Target, Ferredoxin-1: MKVIINGKEFDIPKGVRFGELSHEIEKAGIEFGCTDGQCGVCVARVIKGMECLNEPSEEEEETLWRVGAVDEDQRLTCQLVIEKEDCDEIVIESED

Starting design, a 90-residue minibinder: NILARNYRRDKRNMQKLMRDFDRRGPRMKVRRLRRGVRRIRIAIRELEEAIKESPRHRELVEMARELIEKLRILKEKYERVIEEYERRHQ

A model of the two together, with the target as the first chain:
């Protein structure tokens, strides 16, 4: 599925956790400190396609609260998983 | 001091949630409201735990308890809108 991260295009399969692709996604400008959702470094905004992504776990919600990332569109990039492929694209941008 | 850090963080986060609710209130999507309830419940739990670990800081404990009460009021506002939605869609 087409995923645009900071303007760079990726093809990411359904069911793959984005943290598994951290080395590739970092090239687009998303920083990863850990990949298990504990550090909060990978916070980004989902501009388009949130309905095709997994719901945040309670653990992701706790981390987002801890780092002050409580806006509706903020997610931990490392915790994202595509669950539906009926979106045209998913668009993600770093916080800068 | 864990309580002081949690107090400042939770106050800031609560203010963001309050502004969002004031702006959109009855138009907020139910998913967003349910997410907010979960976040507030967790924040209250963590503040209560931090108070237990820092009982000697009386002024900070009083400030934290006041914040917990404000968080409960905000959660109730969210819950009222959720209940209205659920009543209409049953």
């Amino acid at each position: 599925m087409k995923v645009i991260i900071n303007g760079k295009e990726f093809d990411i399969p359904k069911g793959v956790r984005f943290g598994e692709l951290s080395h590739e996604i970092e090239k687009a400008g998303i920083e990863f400190g850990c990949t298990d959702g504990q550090c909060g470094v990978c916070v980004a905004r989902v501009i388009k396609g949130m309905e095709c992504l997994n719901e945040p776990s309670e653990e992701e919600e706790e981390t987002l609260w801890r780092v002050g990332a409580v806006d509706e569109d903020q997610r931990l990039t490392c915790q994202l998983v595509i669950e539906k492929e009926d979106c045209d694209e998913i668009v993600i941008e770093s916080e800068d | 001091n864990i309580l002081a850090r949690n107090y400042r963080r939770d106050k800031r986060n609560m203010q963001k949630l309050m502004r969002d609710f004031d702006r959109r209130g009855p138009r907020m999507k139910v998913r967003r409201l349910r997410r907010g309830v979960r976040r507030i419940r967790i924040a209250i739990r963590e503040l209560e735990e931090a108070i237990k670990e820092s009982p000697r800081h009386r002024e900070l404990v009083e400030m934290a308890r006041e914040l917990i009460e404000k968080l409960r009021i905000l959660k109730e506002k969210y819950e009222r809108v959720i209940e209205e939605y659920e009543r209409r869609h049953q």

The site on the target spans helices, loops and a little strand. Its helical part includes E51, E58, E61, E62, W65 and R66, its loops include L53 to P56, G68 and V70 to D73, and Q74 and R75 sit in strand. Every structure and binding outcome here is computed, and none is measured in a lab.

The starting design, which the model cannot place on the target with confidence, is the first running best. Each design adds substitutions to the running best and is compared with it.

For the L17W/I42N variant, we'd expect weaker binding than the starting design's. The substitutions put a bulky ring in the binder's first helix and a polar amide in its second. Neither version has a reliable pose, so there are no contacts to explain the drop.

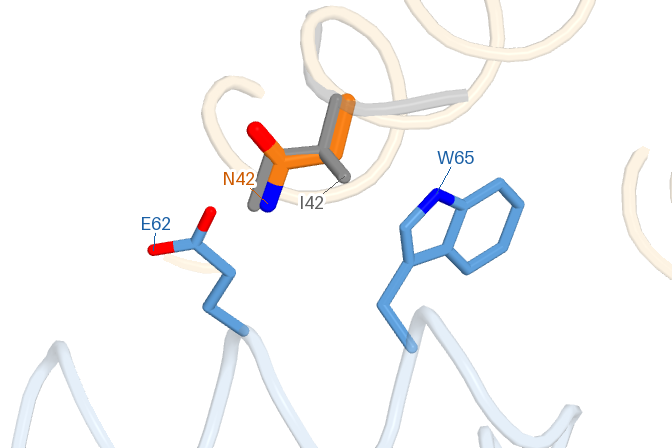
I42N near the target's E62 and W65, with the old binder laid onto the new pose; old side chains are gray, new ones orange and target residues blue. The close-ups each come from a single predicted structure, whose polar contacts are dashed; the text follows the consensus of the predictions, so the two can differ.

When introduced into this binder, D10L is predicted to impair binding. It replaces an acid in the first helix with a hydrophobic side chain. Removing negative charge might seem helpful against so acidic a target, but the binder's placement stays uncertain.

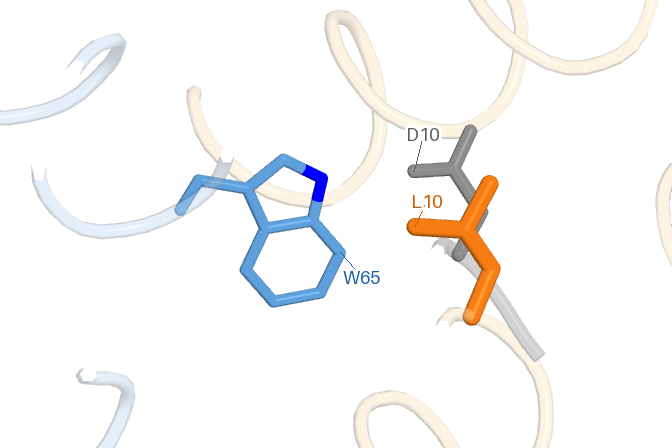
D10L and the target's W65.

Per the model, D10Q probably lowers affinity. Glutamine keeps the position polar, yet the pose is still unresolved. Two quite different neutral residues have now fared worse than aspartate, hinting that its charge or short shape is useful.

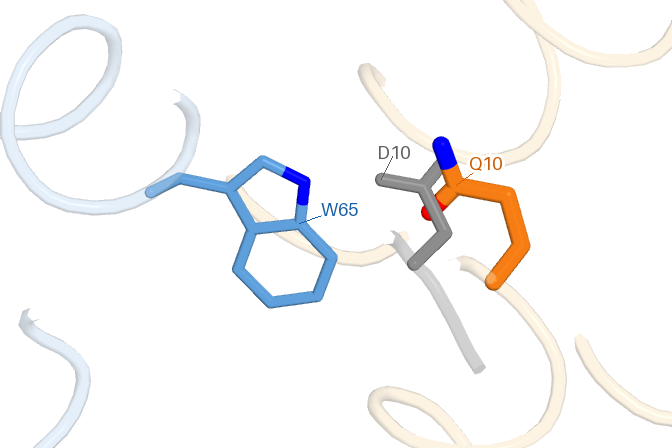
D10Q and the target's W65.

By the model's reckoning, the G36M variant is a far stronger binder than the running best. A confident pose appears, although the new methionine in the second helix makes no consistent contact with the target. The benefit may be indirect: glycine tends to destabilize helices, while methionine favors them and could help this one hold its shape. G36M is carried forward.

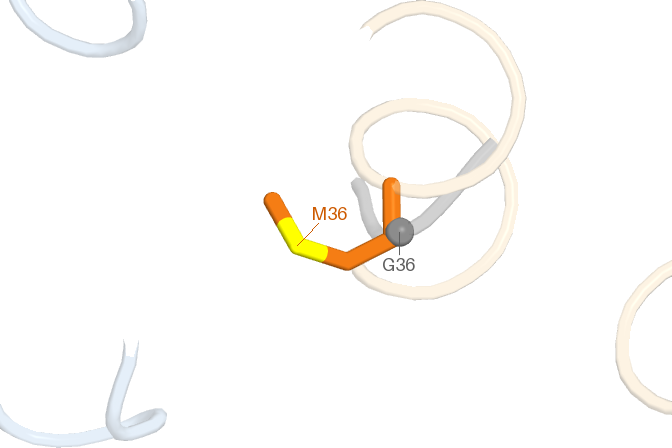
G36M, with no target residue close enough to be drawn.

The R32K/I40V form is predicted to grip the target less tightly. Both substitutions are in the second helix. Like the arginine before it, K32 hydrogen-bonds to the backbone of the target's V70 and rests against its E72. The binder's V40 packs against the target's W65, which isoleucine only grazed. These contacts don't account for the loss.

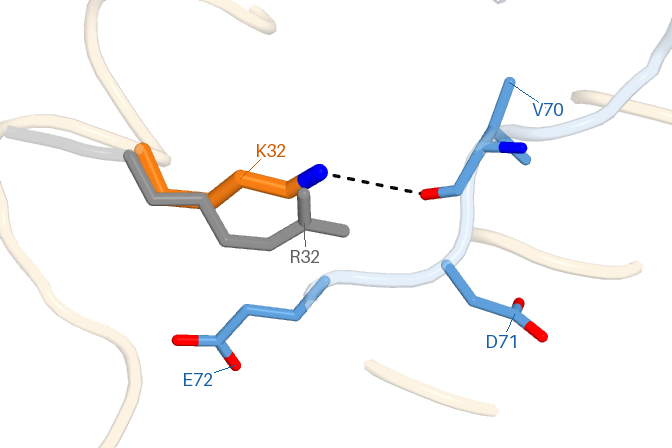
R32K beside the target's V70, D71 and E72.

For D20M/R32E, predicted binding is higher. In the first helix, D20 had no lasting contact, whereas M20 lies against the target's D71. The binder's E32 gives up the hydrogen bond to the target's V70 and brings a like charge close to its E72, which looks unfavorable on its own.

The pose shifts, however. The binder's R31 now meets the target's E51, and its R35 trades a salt bridge with the target's E55 for hydrogen bonds to the backbone of E72 and Q74. That new seating may explain the gain, though neither substitution can take sole credit. Both are kept.

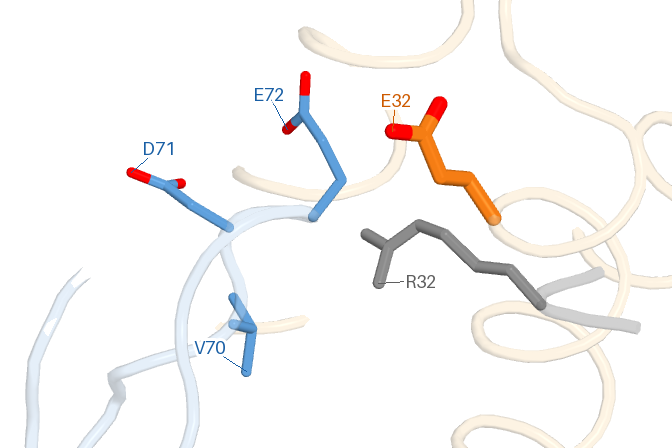
R32E beside the target's V70, D71 and E72.

For the N13Q variant, we'd expect binding about on par with the running best's. Either amide, projecting from the first helix, lies against the target's W65 and hydrogen-bonds to its backbone, so the extra length seems tolerated. The binder's R31 slips off the target's E55, and the running best keeps N13.

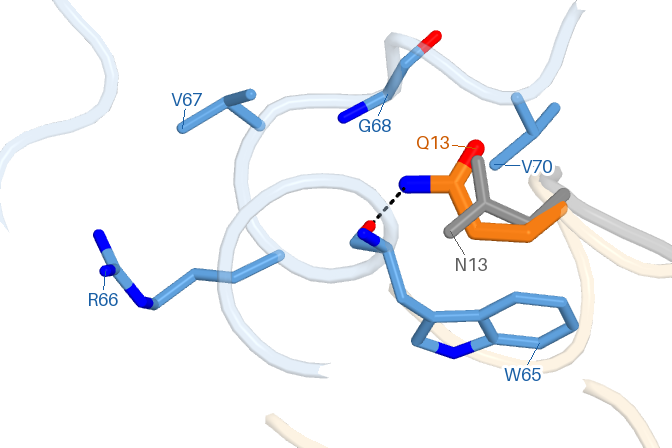
N13Q with the target's W65, R66, V67, G68 and V70.

Introduced into the current running best, L17W/I42N is predicted to impair binding severely. This time we can see what the pair replaces. The binder's L17 packs against the target's W65 and V70, and its I42 against E58 and E62. The variant has no dependable pose. Tryptophan may be too large for the first spot, or asparagine too short and polar for the second.

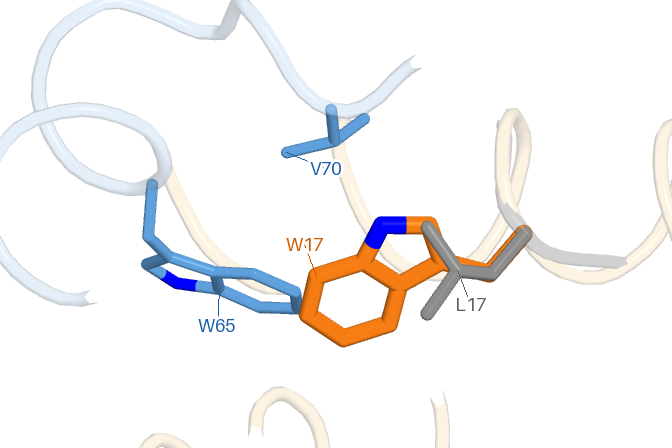
L17W near the target's W65 and V70, with the variant laid onto the earlier design's pose.

Per the model, M20V/I42Q/A43L probably lowers affinity sharply. The binder's M20 had touched the target's D71, I42 its E58 and E62, and A43 its W65, and now the model cannot settle on a placement. Leucine may crowd the tryptophan, but this is also another design that makes position 42 polar, and the causes can't be separated.

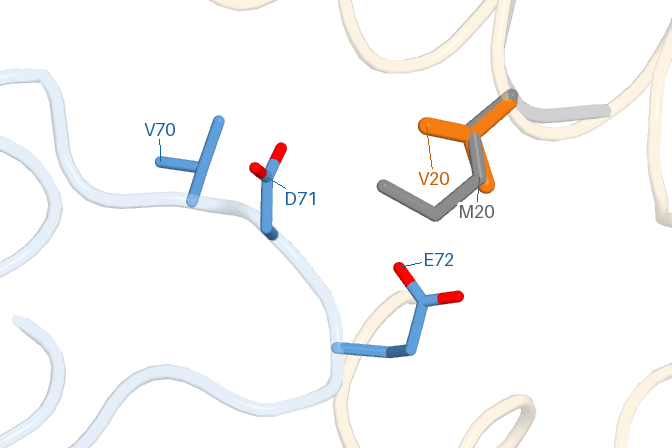
M20V near the target's V70, D71 and E72, with the variant laid onto the earlier design's pose.

By the model's reckoning, the N13E/V81I/E86K variant is a much weaker binder, and it too lacks a confident pose. Positions 81 and 86, in the binder's third helix, had no stable target contact, which makes N13E the likeliest suspect. Asparagine and glutamine can donate a hydrogen bond to the backbone of the target's W65, whereas glutamate cannot, and it adds negative charge near an acidic surface.

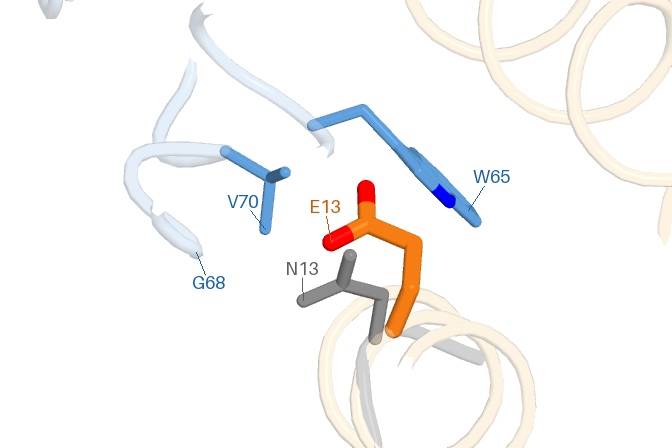
N13E near the target's W65, G68 and V70, with the variant laid onto the earlier design's pose.

The R39L/E46L form is expected to grip the target more tightly. In the second helix, R39 had formed a salt bridge with the target's E61 and hydrogen bonds to the backbone of its A69 and V70. Leucine gives these up but still packs against the target's E61, W65 and V70. Farther along the helix, E46 had sat close to the like-charged E62 of the target, and L46 simply packs against it.

Relieving that repulsion and covering the tryptophan with nonpolar side chains could together outweigh the lost polar bonds. Both leucines join the running best.

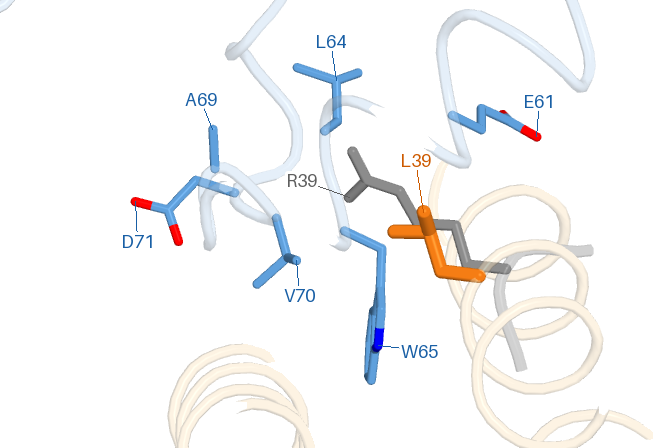
R39L among the target's E61, L64, W65, A69, V70 and D71.

For D10W/R35W, predicted binding is much lower. The binder's W10 still touches the target's W65 but lacks the hydrogen bond that aspartate made to it. That bond might also be why leucine and glutamine fared poorly here. At binder position 35, tryptophan spreads over the target's M50, P56, E61, E72 and R75 and hydrogen-bonds to E61, but loses arginine's bonds to the backbone of D71 and Q74. Broad coverage appears to be a poor substitute for these specific polar contacts.

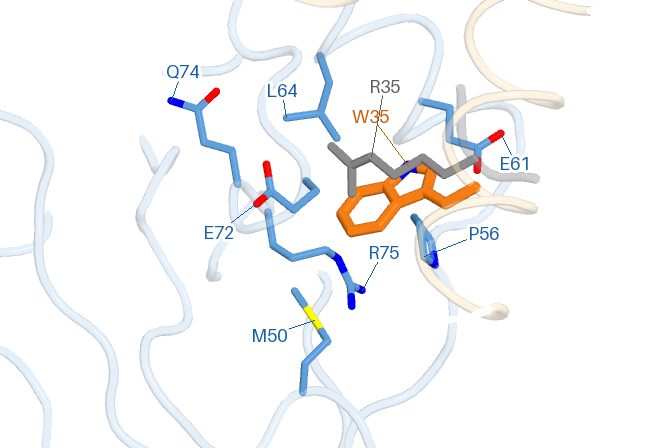
R35W with the target's M50, P56, E61, L64, E72, Q74 and R75.

For the M18E/L39V/A43G variant, we'd expect stronger binding than the running best's. Binder position 18, in the first helix, stays out of the interface. V39 keeps hold of the target's W65 and V70 but leaves E61, and G43 only skims W65. Meanwhile the binder's R35 takes over from R38 in a salt bridge with the target's E61, and it bonds to the backbone of E72. Smaller side chains may let the second helix settle more favorably, though no substitution is tested alone. All three are carried forward.

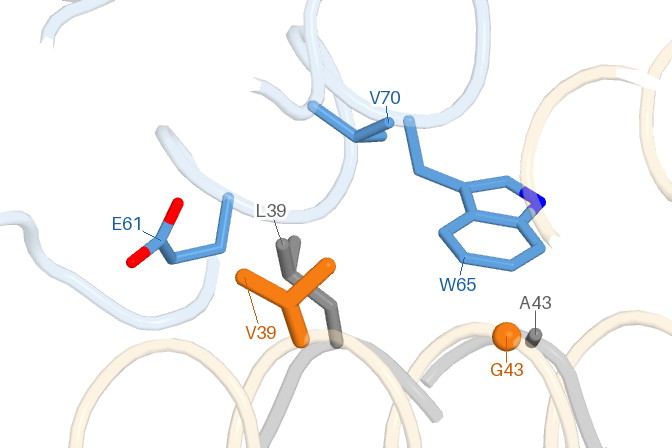
L39V and A43G with the target's E61, W65 and V70.

When introduced into this binder, R31N/V39Q is predicted to impair binding. R31, early in the second helix, had formed a salt bridge with the target's E55 and hydrogen bonds to the backbone of E51 and L53. The shorter asparagine hardly reaches E55. The binder's Q39 gains a bond to the backbone of the target's E61 but leaves V70, and its R35 loses the salt bridge to E61. The new bond probably cannot repay these losses.

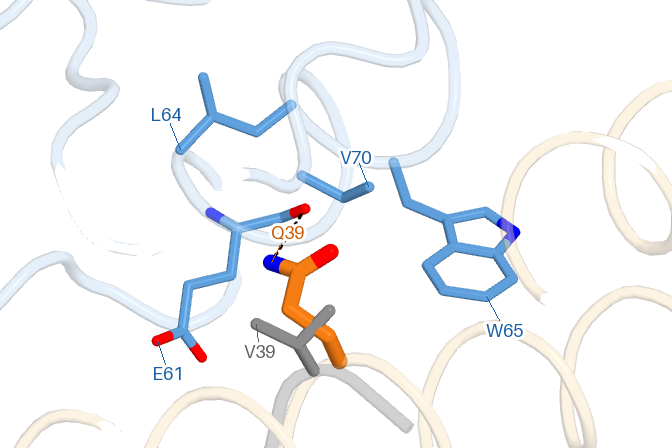
V39Q with the target's E61, L64, W65 and V70.

Per the model, M36Y probably lowers affinity a great deal. By now the binder's M36 rests against the target's E72. Tyrosine does too, and adds hydrogen bonds to the backbone of V70 and E72. Elsewhere, though, the binder's L17 comes off the target's W65, and its R31 loses the bond to L53. The rigid ring may nudge the helices out of a fit that flexible methionine allows.

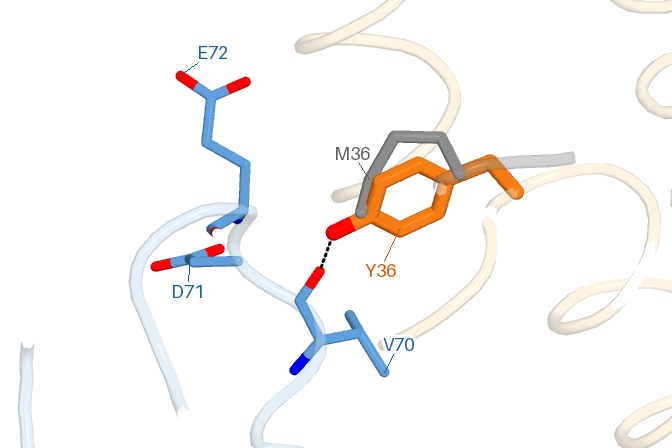
M36Y beside the target's V70, D71 and E72.

By the model's reckoning, the R24L/E32R variant is a weaker binder than the running best. R24, in the first helix, had a salt bridge with the target's E72, which leucine only brushes. Restoring the binder's R32 replaces a like-charge contact with a new salt bridge to that same E72. The result suggests that where the positive charge sits matters, and that fixing an apparent repulsion need not improve the whole interface.

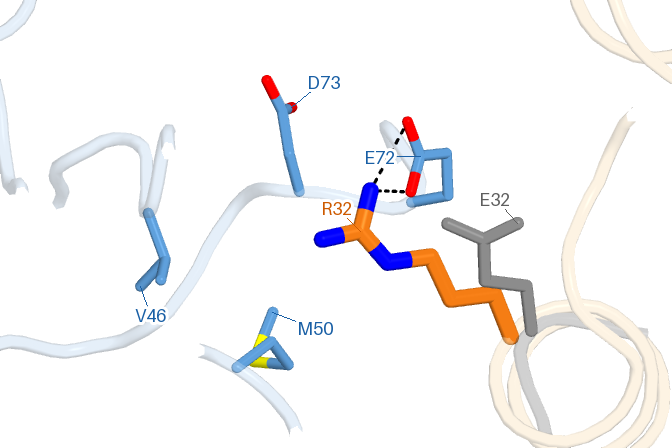
E32R with the target's V46, M50, E72 and D73.

The R35I/R45K form is predicted to grip the target less tightly. K45, in the second helix, preserves arginine's salt bridges with the target's E58 and E62. The binder's I35 merely touches the target's E72, giving up the salt bridge with E61 and the backbone bonds to E72 and Q74, while its R31 loses the salt bridge to E55. Position 35 is therefore the more likely source of the drop.

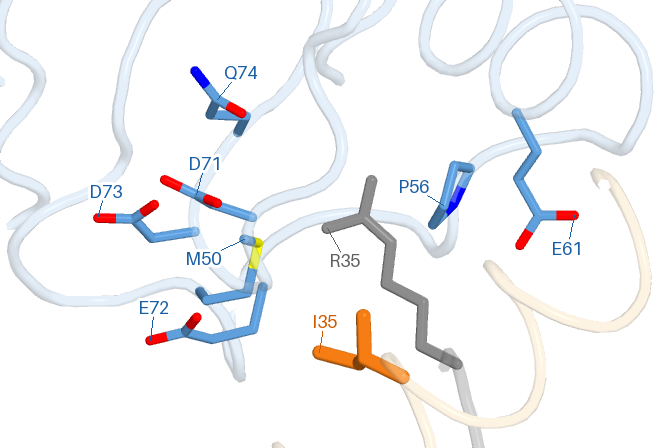
R35I with the target's M50, P56, E61 and D71 to Q74.

For N13A/L17V, predicted binding is lower. The binder's A13 still touches the target's W65 and V70 but cannot make asparagine's hydrogen bond to the W65 backbone. Its V17 reaches the target's V70 but no longer W65. Each substitution loosens the first helix's hold on the tryptophan, a plausible reason for the decline.

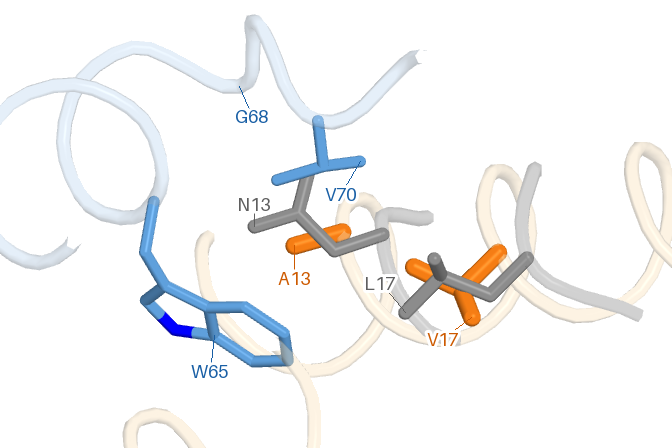
N13A and L17V with the target's W65, G68 and V70.

The best design overall carries M18E/D20M/R32E/G36M/L39V/A43G/E46L relative to the starting sequence, with position 39 having gone from arginine to leucine to valine, that is, R39V overall. It has a confident modelled interface and is predicted to bind far better than the start.

Its sequence: NILARNYRRDKRNMQKLERMFDRRGPRMKVRELRRMVRVIRIGIRLLEEAIKESPRHRELVEMARELIEKLRILKEKYERVIEEYERRHQ

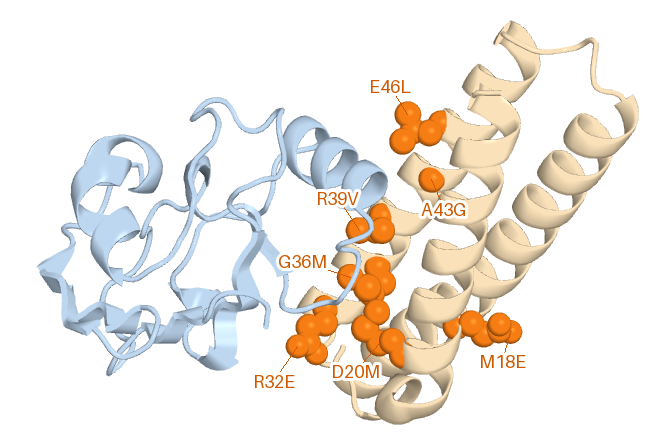
The whole final complex, with the target pale blue, the binder pale orange and the side chains that differ from the start as orange spheres.

The predictions favor a binder that surrounds the target's W65 and V70 with modestly sized hydrophobic side chains: L17 and V39 against both, with L46 and the third helix's L71 against W65. They favor a small residue at binder position 43 and a hydrophobic I42 lying along the target's E58, E61 and E62. Polar partners complete this patch, with the binder's D10 bonding to W65 and an amide at position 13, asparagine or glutamine, bonding to its backbone.

Around that patch, the predictions favor long, positive side chains on the binder: R24 for the target's E72, R31 and R38 for E55, R35 for E61, and R45 for E58 and E62. R31 and R35 also reach the target's backbone, and every design that replaces either is predicted to bind less well. At binder position 36, methionine is preferred to both glycine and tyrosine.

The predictions argue against adding large aromatics at binder positions 10, 17, 35 and 36, making position 42 polar, or putting an acid at 13, although most of those substitutions are seen only in combination. They also caution against judging a design by its new bonds alone, since added hydrogen bonds and salt bridges can come with a poorer predicted fit overall.